# Fitting a two-helix minibinder to a LexA DNA-binding domain

How does a small protein hold on to a surface that is part oil and part salt? At this site, leucines and isoleucines lie among acidic side chains and a lysine, spread over helices and loops. A binder has to cover the nonpolar atoms while leaving the charged groups a partner or access to water.

The target is a LexA repressor DNA-binding domain-containing protein from Bacillus sp. FJAT-26390. Every structure and binding effect here is a computational prediction, with no experimental measurement behind it.

Target sequence: MDVIKRQDQILDFITSFISSNQHPPTVQQITDAVGLQSKSTTHGHLVRLKEKGILDWDYGDARTLRLVEDQVSE

Starting 72-residue minibinder: NPEESPLERAARYRRILERNAEKFFAWIERERRRAAERGASPEALREIDEDEAMYRRFRRRVERIIEKEEAA

A model of the two together, with the target as the first chain:
């Protein structure tokens, strides 16, 4: 599967999950939903999406995954 | 945030999209500049265009969520 298509699948899942649940999914939930083999593979895609400015998270805790925002508390 | 109202959530998402757009388009401009400097193949240039198309699909999905929250 194309890397960009995989990243699009991840974004679609994250967006839908947040809309339905009002909080972001875990890395494991993303991994399971898009059919990737490991959390490490999923994390690699998330890092690429963060480099593009699309996603962000607090250092060291993937459960704080969120759409990009400022450091001001919101 | 479980205490956030739909209107507060929509406003937060709009600010996120604004910051997100600034960061993404800065990134893609750098990628295009680098590609031009190294004489990237037509295939590599199409991949950059696909990144932009992916971003625009993502943006459209978030915009629909915002509209739904504002209508509630």
């Amino acid at each position: 599967m194309d890397v960009i298509k995989r990243q699009d699948q991840i974004l679609d899942f994250i967006t839908s999950f947040i809309s339905s649940n009002q909080h972001p999914p875990t890395v494991q939930q993303i991994t399971d939903a898009v059919g990737l083999q490991s959390k490490s593979t999923t994390h690699g895609h998330l890092v690429r999406l963060k480099e593009k400015g699309i996603l962000d998270w607090d250092y060291g805790d993937a459960r704080t995954l969120r759409l990009v925002e400022d450091q001001v508390s919101e | 945030n479980p205490e956030e109202s739909p209107l507060e959530r929509a406003a937060r998402y709009r600010r996120i999209l604004e910051r997100n757009a600034e960061k993404f388009f800065a990134w893609i401009e750098r990628e295009r500049r680098r590609a031009a400097e190294r004489g990237a193949s037509p295939e590599a240039l199409r991949e950059i265009d696909e990144d932009e198309a992916m971003y625009r699909r993502f943006r459209r999905r978030v915009e629909r969520i915002i509209e739904k929250e504002e209508a509630a």

The binder's first helix lies mainly along the target's loops, around Gly53 and Leu67 to Asp70. Its second helix follows the target helix that carries Ile4, Asp8, Leu11 and Thr15. Each candidate makes one replacement in the binder and is compared with the parent, the best design so far.

## Lys23Arg

What happens when a lysine in the first helix becomes arginine? Predicted binding is unchanged, and the parent stays. Lys23 rests against target Val68, and arginine keeps that contact while also reaching Gly53. Elsewhere, binder Glu50 loses its packing with target Ile4, so contacts shift without a net benefit.

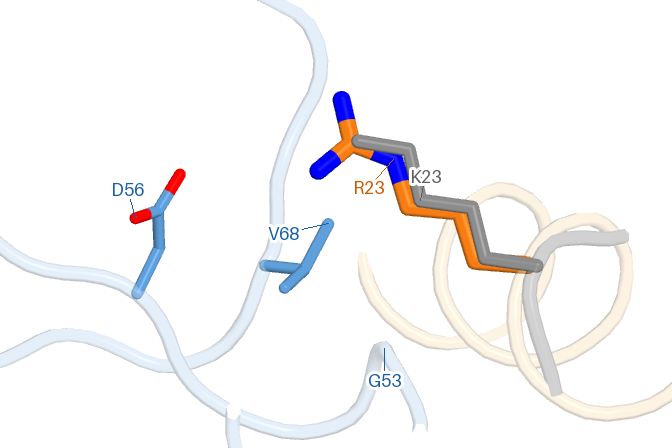
Lys23Arg near target Gly53, Asp56 and Val68, with the old side chain gray, the new one orange and target residues blue. Each close-up shows one of several predicted models, with close polar atoms joined by dashes; the text follows the consensus of the predictions, so the two can differ.

## Asp51Glu

Does one more methylene matter for this acid in the second helix? Asp51Glu gives a predicted gain and becomes the parent. Both residues pack against target Ile4 and form a salt bridge with target Lys52. Since the partners are the same, the contacts alone do not explain the gain, though glutamate's longer reach may allow a more comfortable geometry.

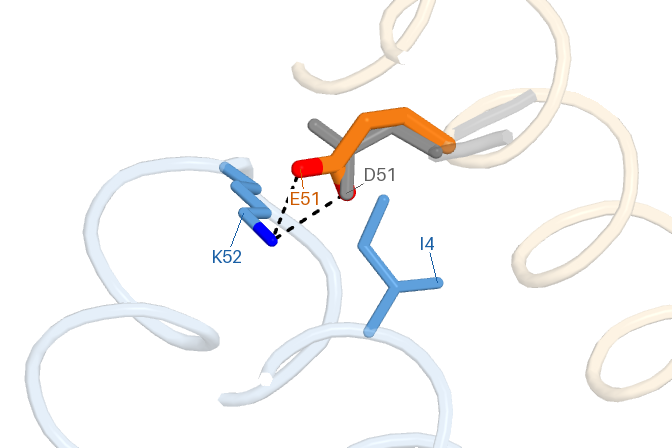
Asp51Glu with target Ile4 and Lys52.

## Met54Phe

Can a ring stand in for methionine in the second helix? With Met54Phe, predicted binding is much weaker, and the candidate is dropped. Met54 nestles among target Ile4, Gln7, Asp8 and Leu11, whereas the phenylalanine version cannot be placed reliably on the target. A flexible chain probably follows this surface in a way that a broad, rigid ring cannot.

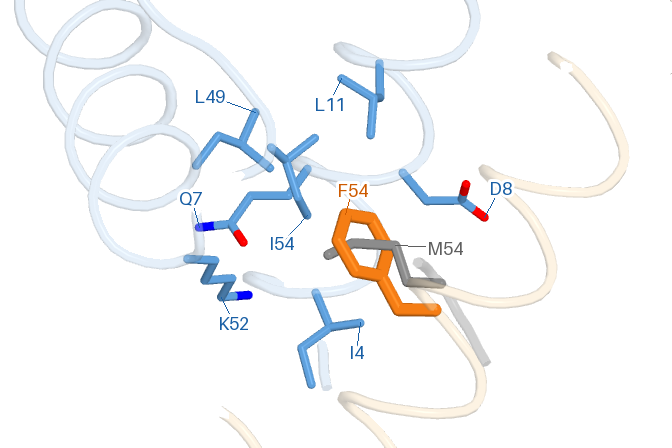
Met54Phe among target Ile4, Gln7, Asp8, Leu11, Leu49, Lys52 and Ile54.

## Arg57Tyr

How does tyrosine fare one turn farther along? Arg57Tyr brings a large predicted loss, so the parent stands. Arg57 forms a salt bridge with target Asp8, and with tyrosine no dependable binding arrangement emerges. The replacement both removes a charge and introduces a bulky ring, and this candidate alone cannot separate those effects.

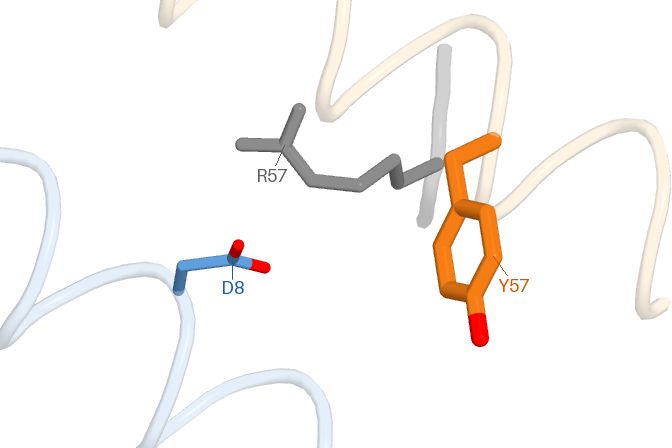
Arg57Tyr beside target Asp8, with the candidate laid onto the parent's pose.

## Phe24Leu

Is leucine interchangeable with phenylalanine in the first helix? Phe24Leu is far inferior by the score and is set aside. Phe24 lies against target Lys52 and Ile54, but the leucine candidate has no trustworthy modelled position. Both side chains are hydrophobic, which suggests that the ring's size and flat face matter here.

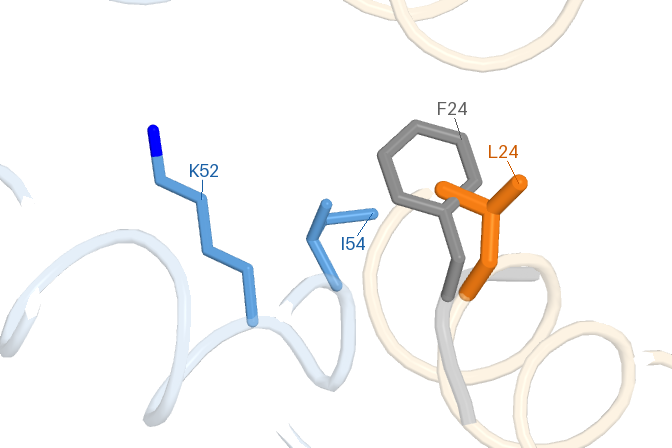
Phe24Leu with target Lys52 and Ile54.

## Ile65Met

What does an unbranched side chain do late in the second helix? Predicted binding is stronger with Ile65Met, which joins Asp51Glu in the parent. Isoleucine contacts target Thr15 and Ser19. Methionine keeps both and extends to Ile18, so the gain plausibly comes from covering a nonpolar surface beyond isoleucine's reach.

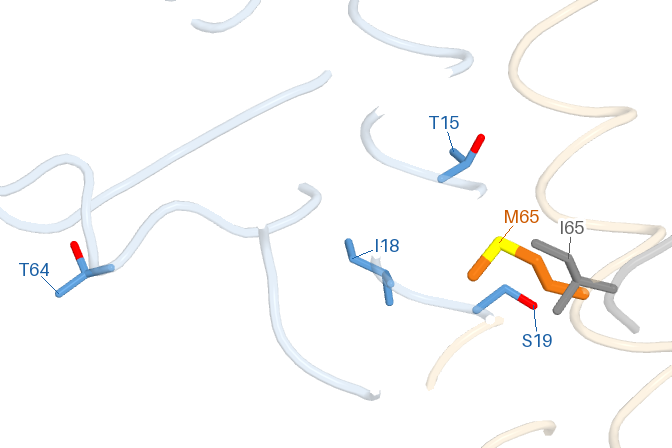
Ile65Met near target Thr15, Ile18, Ser19 and Thr64.

## Asn20Ser

What follows from shortening a polar residue in the first helix? Asn20Ser improves predicted binding and is carried forward. Asn20 hydrogen-bonds to the target's Gly53 backbone in the starting design, but in the current parent it only grazes Gly53, Ile54 and Val68. Serine brushes Gly53 and Val68, while binder Arg12 gains packing against target Glu69. The smaller residue may let the helix settle against the loops, an indirect benefit.

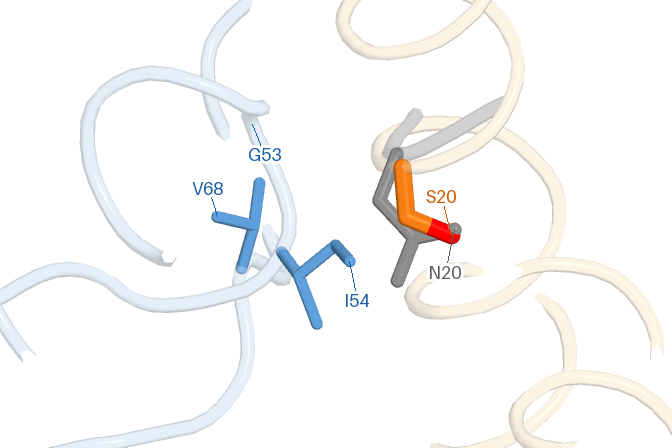
Asn20Ser near target Gly53, Ile54 and Val68.

## Phe24Tyr

What if the ring at position 24 gains a hydroxyl? Phe24Tyr leaves predicted binding essentially unchanged and is not adopted. Tyrosine lies against target Lys52 and Ile54 just as phenylalanine does. Taken with the leucine result, this points to an aromatic ring as the useful feature, with the hydroxyl merely tolerated.

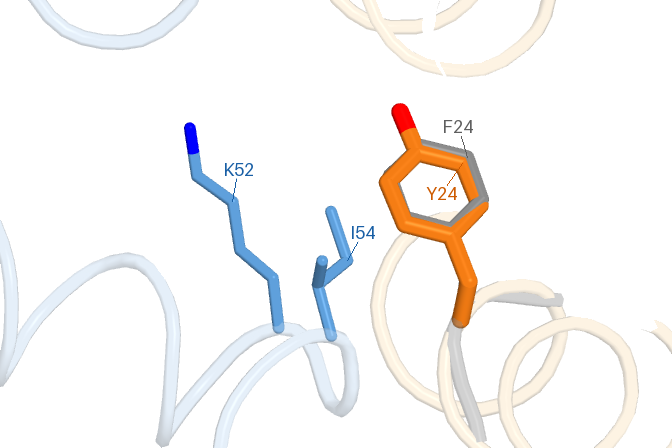
Phe24Tyr with target Lys52 and Ile54.

## Glu50Asp

Does the length of the acid at position 50 count? By the score, Glu50Asp is level with the parent, which stays. Glu50, in the second helix, packs on target Ile4 but sits close to the like charge of Asp2. Aspartate keeps the packing and avoids that close approach. Any repulsion relieved is apparently small, perhaps because water screens it.

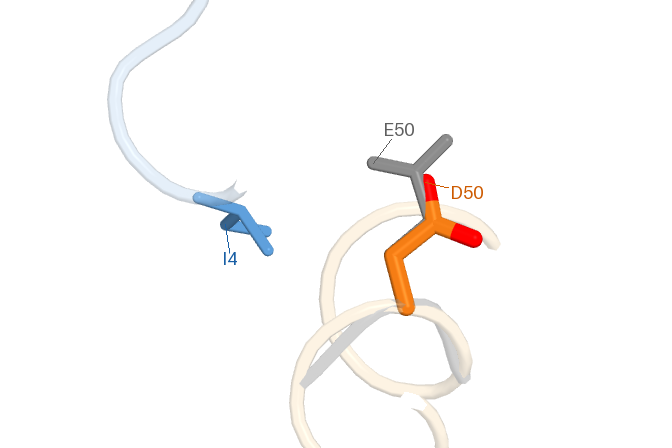
Glu50Asp beside target Ile4.

## Lys23Arg on the current parent

How does this replacement behave now that the parent has changed? There is again no predicted gain or loss, and lysine remains. Both side chains now pack against target Gly53 and Val68, and arginine adds a salt bridge to target Asp56. A new ion pair need not pay off, since its attraction can be offset by the cost of taking both charges partly out of water.

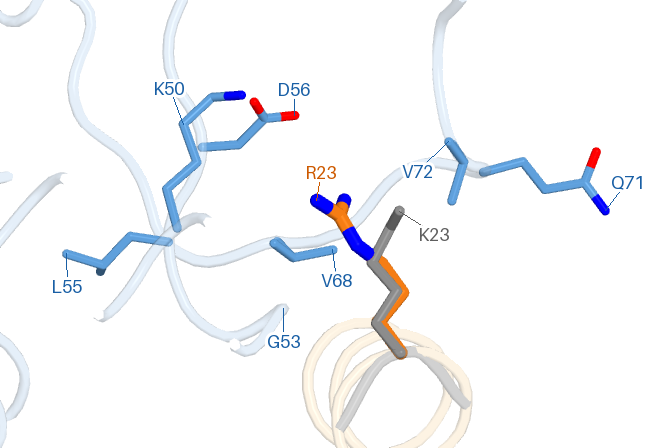
Lys23Arg amid target Lys50, Gly53, Leu55, Asp56, Val68, Gln71 and Val72.

## Trp27Phe

Does the size of this first-helix ring make a difference? Predicted binding holds steady with Trp27Phe, and the parent is kept. Either ring rests on target Lys52, whose hydrocarbon stem offers a nonpolar surface. Binder Arg19 also picks up contact with target Asp70. The smaller ring seems sufficient.

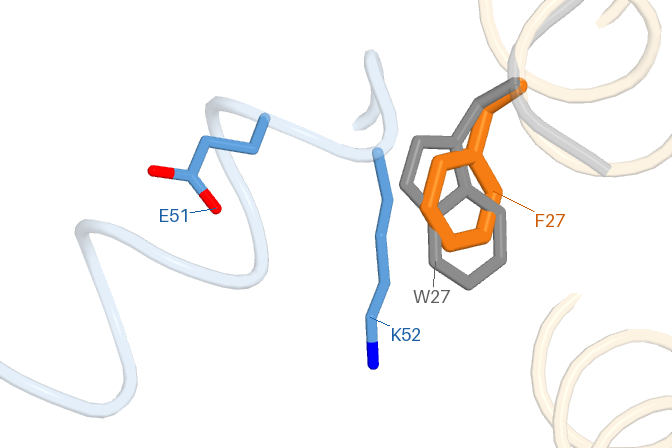
Trp27Phe near target Glu51 and Lys52.

## Arg57Gly

What happens with no side chain at all at position 57? Arg57Gly is about equal to the parent by the score and is not carried forward. Arginine's packing and salt bridge with target Asp8 disappear, and glycine makes no consistent contact, while binder Met54 gains target Leu49. The bridge therefore looks dispensable, perhaps because binder Arg61 also pairs with Asp8. The earlier tyrosine result more likely reflects a poorly accommodated ring than a missing charge.

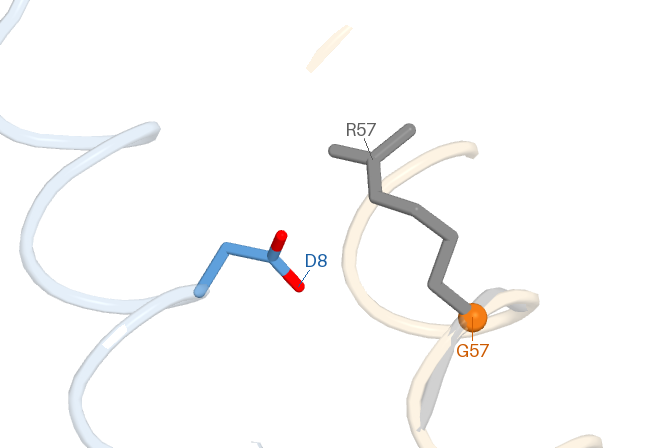
Arg57Gly beside target Asp8.

## Glu50Met

How does a nonpolar residue do at position 50? Glu50Met makes no real difference to predicted binding, so glutamate stays. Methionine removes the like-charge pairing with target Asp2, keeps the Ile4 contact and adds target Met1. The very end of a chain is often mobile, which may make it a poor foothold.

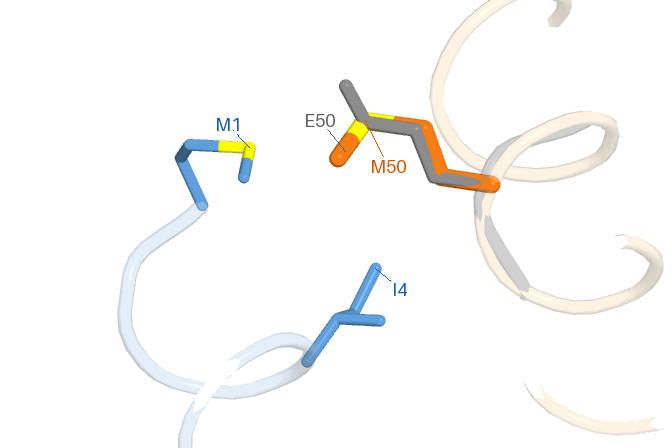
Glu50Met with target Met1 and Ile4.

## Tyr13Gln

Can glutamine take over from tyrosine in the first helix? Predicted binding is sharply reduced with Tyr13Gln, and the candidate is discarded. Tyr13 hydrogen-bonds to target Gln22, whereas glutamine finds no lasting partner. Binder Ile16 and Arg19 also lose their packing on target Glu69, and binder Phe58 loses target Thr15. A new hydrogen bond from binder Ser20 to the target's Gly53 backbone does not compensate. Such scattered changes suggest that the tyrosine helps seat the whole binder.

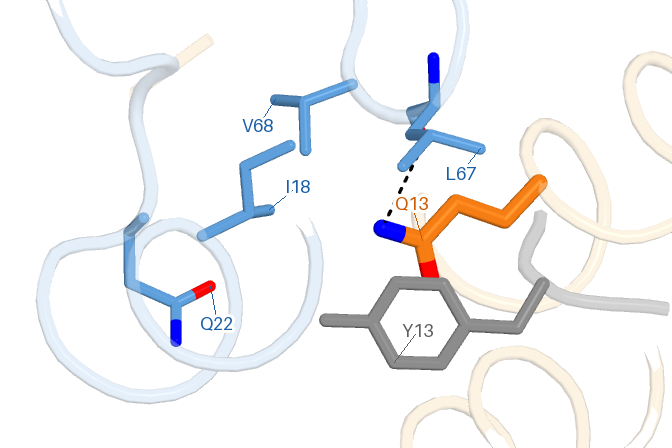
Tyr13Gln near target Ile18, Gln22, Leu67 and Val68.

## Lys68Glu

What does reversing a charge at the end of the second helix do? Lys68Glu leaves predicted binding where it was, and the parent is retained. Lysine and glutamate each only skim target Ser19. With so little contact and a neutral neighbor, the sign of the charge appears unimportant.

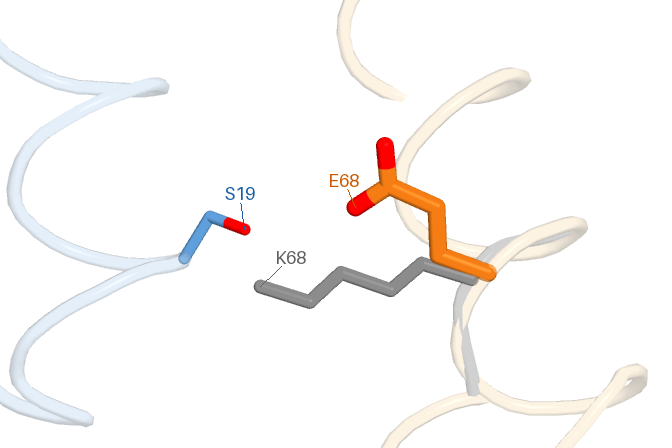
Lys68Glu near target Ser19.

## Phe58Ile

Can a branched aliphatic residue replace the phenylalanine in the second helix? Phe58Ile produces a large predicted loss and is rejected. Phe58 spans target Leu11, Thr15, Ile54 and Leu67, linking the helical part of the site to the loops. With isoleucine, the modelled complex becomes uncertain. The shorter side chain probably cannot fill this central hydrophobic space.

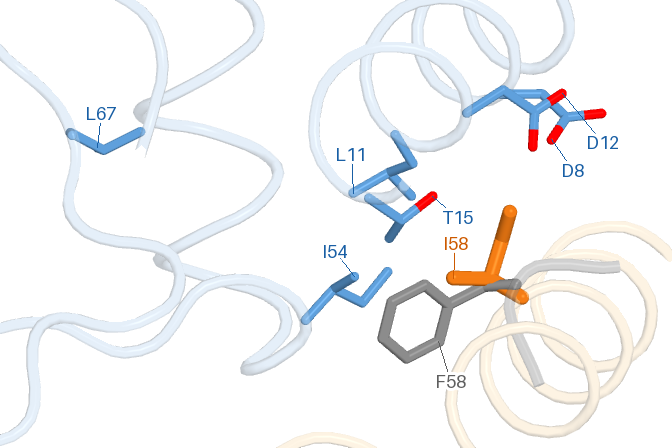
Phe58Ile among target Asp8, Leu11, Asp12, Thr15, Ile54 and Leu67.

## Glu50Asn

What about a neutral amide at position 50? Glu50Asn is neither superior nor inferior by the score, and the parent stands. Asparagine removes the charge near target Asp2 and keeps only a glancing contact with Ile4. With acidic, nonpolar and amide side chains all faring alike, this position seems to contribute little.

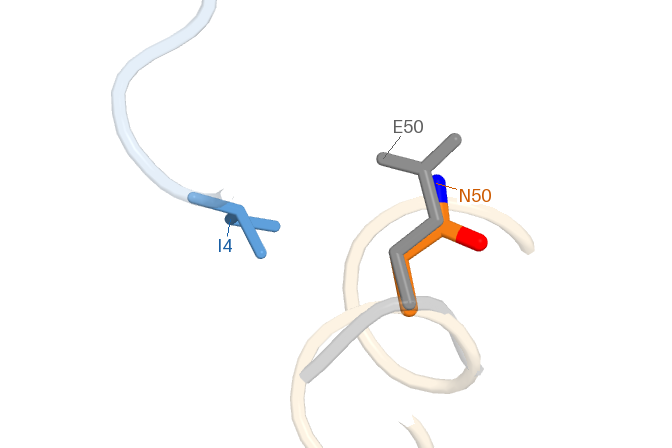
Glu50Asn beside target Ile4.

## Arg9Ser

How does serine compare with arginine early in the first helix? Predicted binding is unchanged by Arg9Ser, so arginine remains. Arg9 lies against target Gln22, which serine hardly reaches. That packing appears expendable, in contrast to the role of binder Tyr13 at the same target residue.

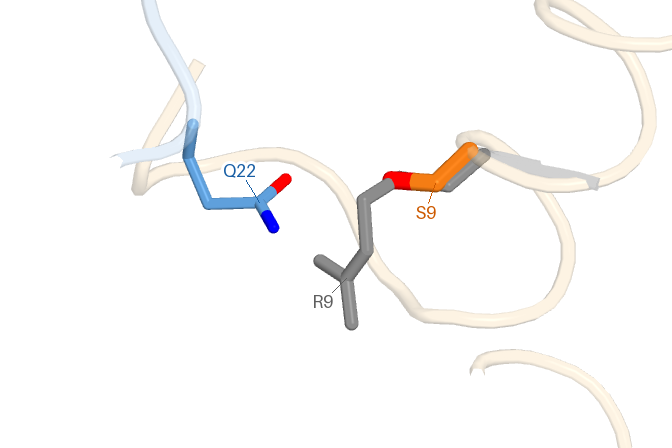
Arg9Ser beside target Gln22.

## The final design

The best design carries Asn20Ser + Asp51Glu + Ile65Met. Its predicted binding is much stronger than that of the starting design, and its interface is modelled with confidence.

Final sequence: NPEESPLERAARYRRILERSAEKFFAWIERERRRAAERGASPEALREIDEEEAMYRRFRRRVERMIEKEEAA

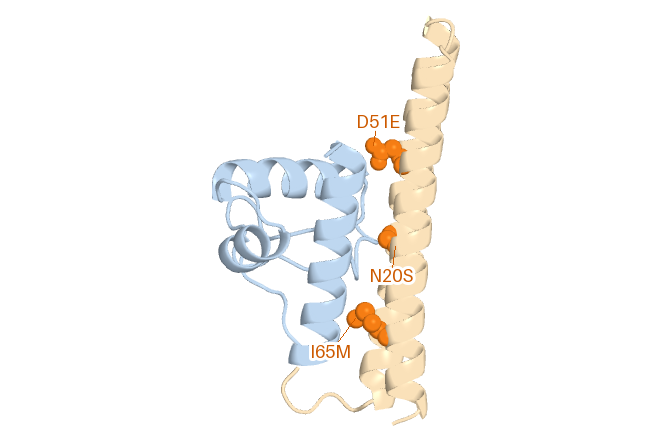
The final complex, with the target pale blue, the binder pale orange and side chains that differ from the start shown as orange spheres.

## What this target wants from a binder

The predictions favor a closely fitted nonpolar center. Binder Phe58 covers target Leu11, Thr15, Ile54 and Leu67, an aromatic ring at binder position 24 lies on target Lys52 and Ile54, and flexible Met54 fits against target Ile4, Gln7 and Asp8. Binder Tyr13, hydrogen-bonded to target Gln22, also appears central to holding the pose.

Around these anchors, the predictions favor side chains of suitable length: glutamate at binder position 51 to meet target Lys52, methionine at 65 to reach target Ile18, and a small serine at 20 beside the loops. Binder Arg61 pairs with target Asp8 and Asp12, and binder Arg12 with target Glu69, though neither arginine is tested by replacement.

Binder positions 9, 23, 27, 50 and 68 tolerate the replacements tried, and adding a salt bridge or easing a repulsion there brings no predicted gain. The changes to avoid, by these predictions, are trading the rings at 24 or 58 for branched aliphatic side chains, swapping Tyr13 for glutamine, and introducing a bulky ring at 54 or 57.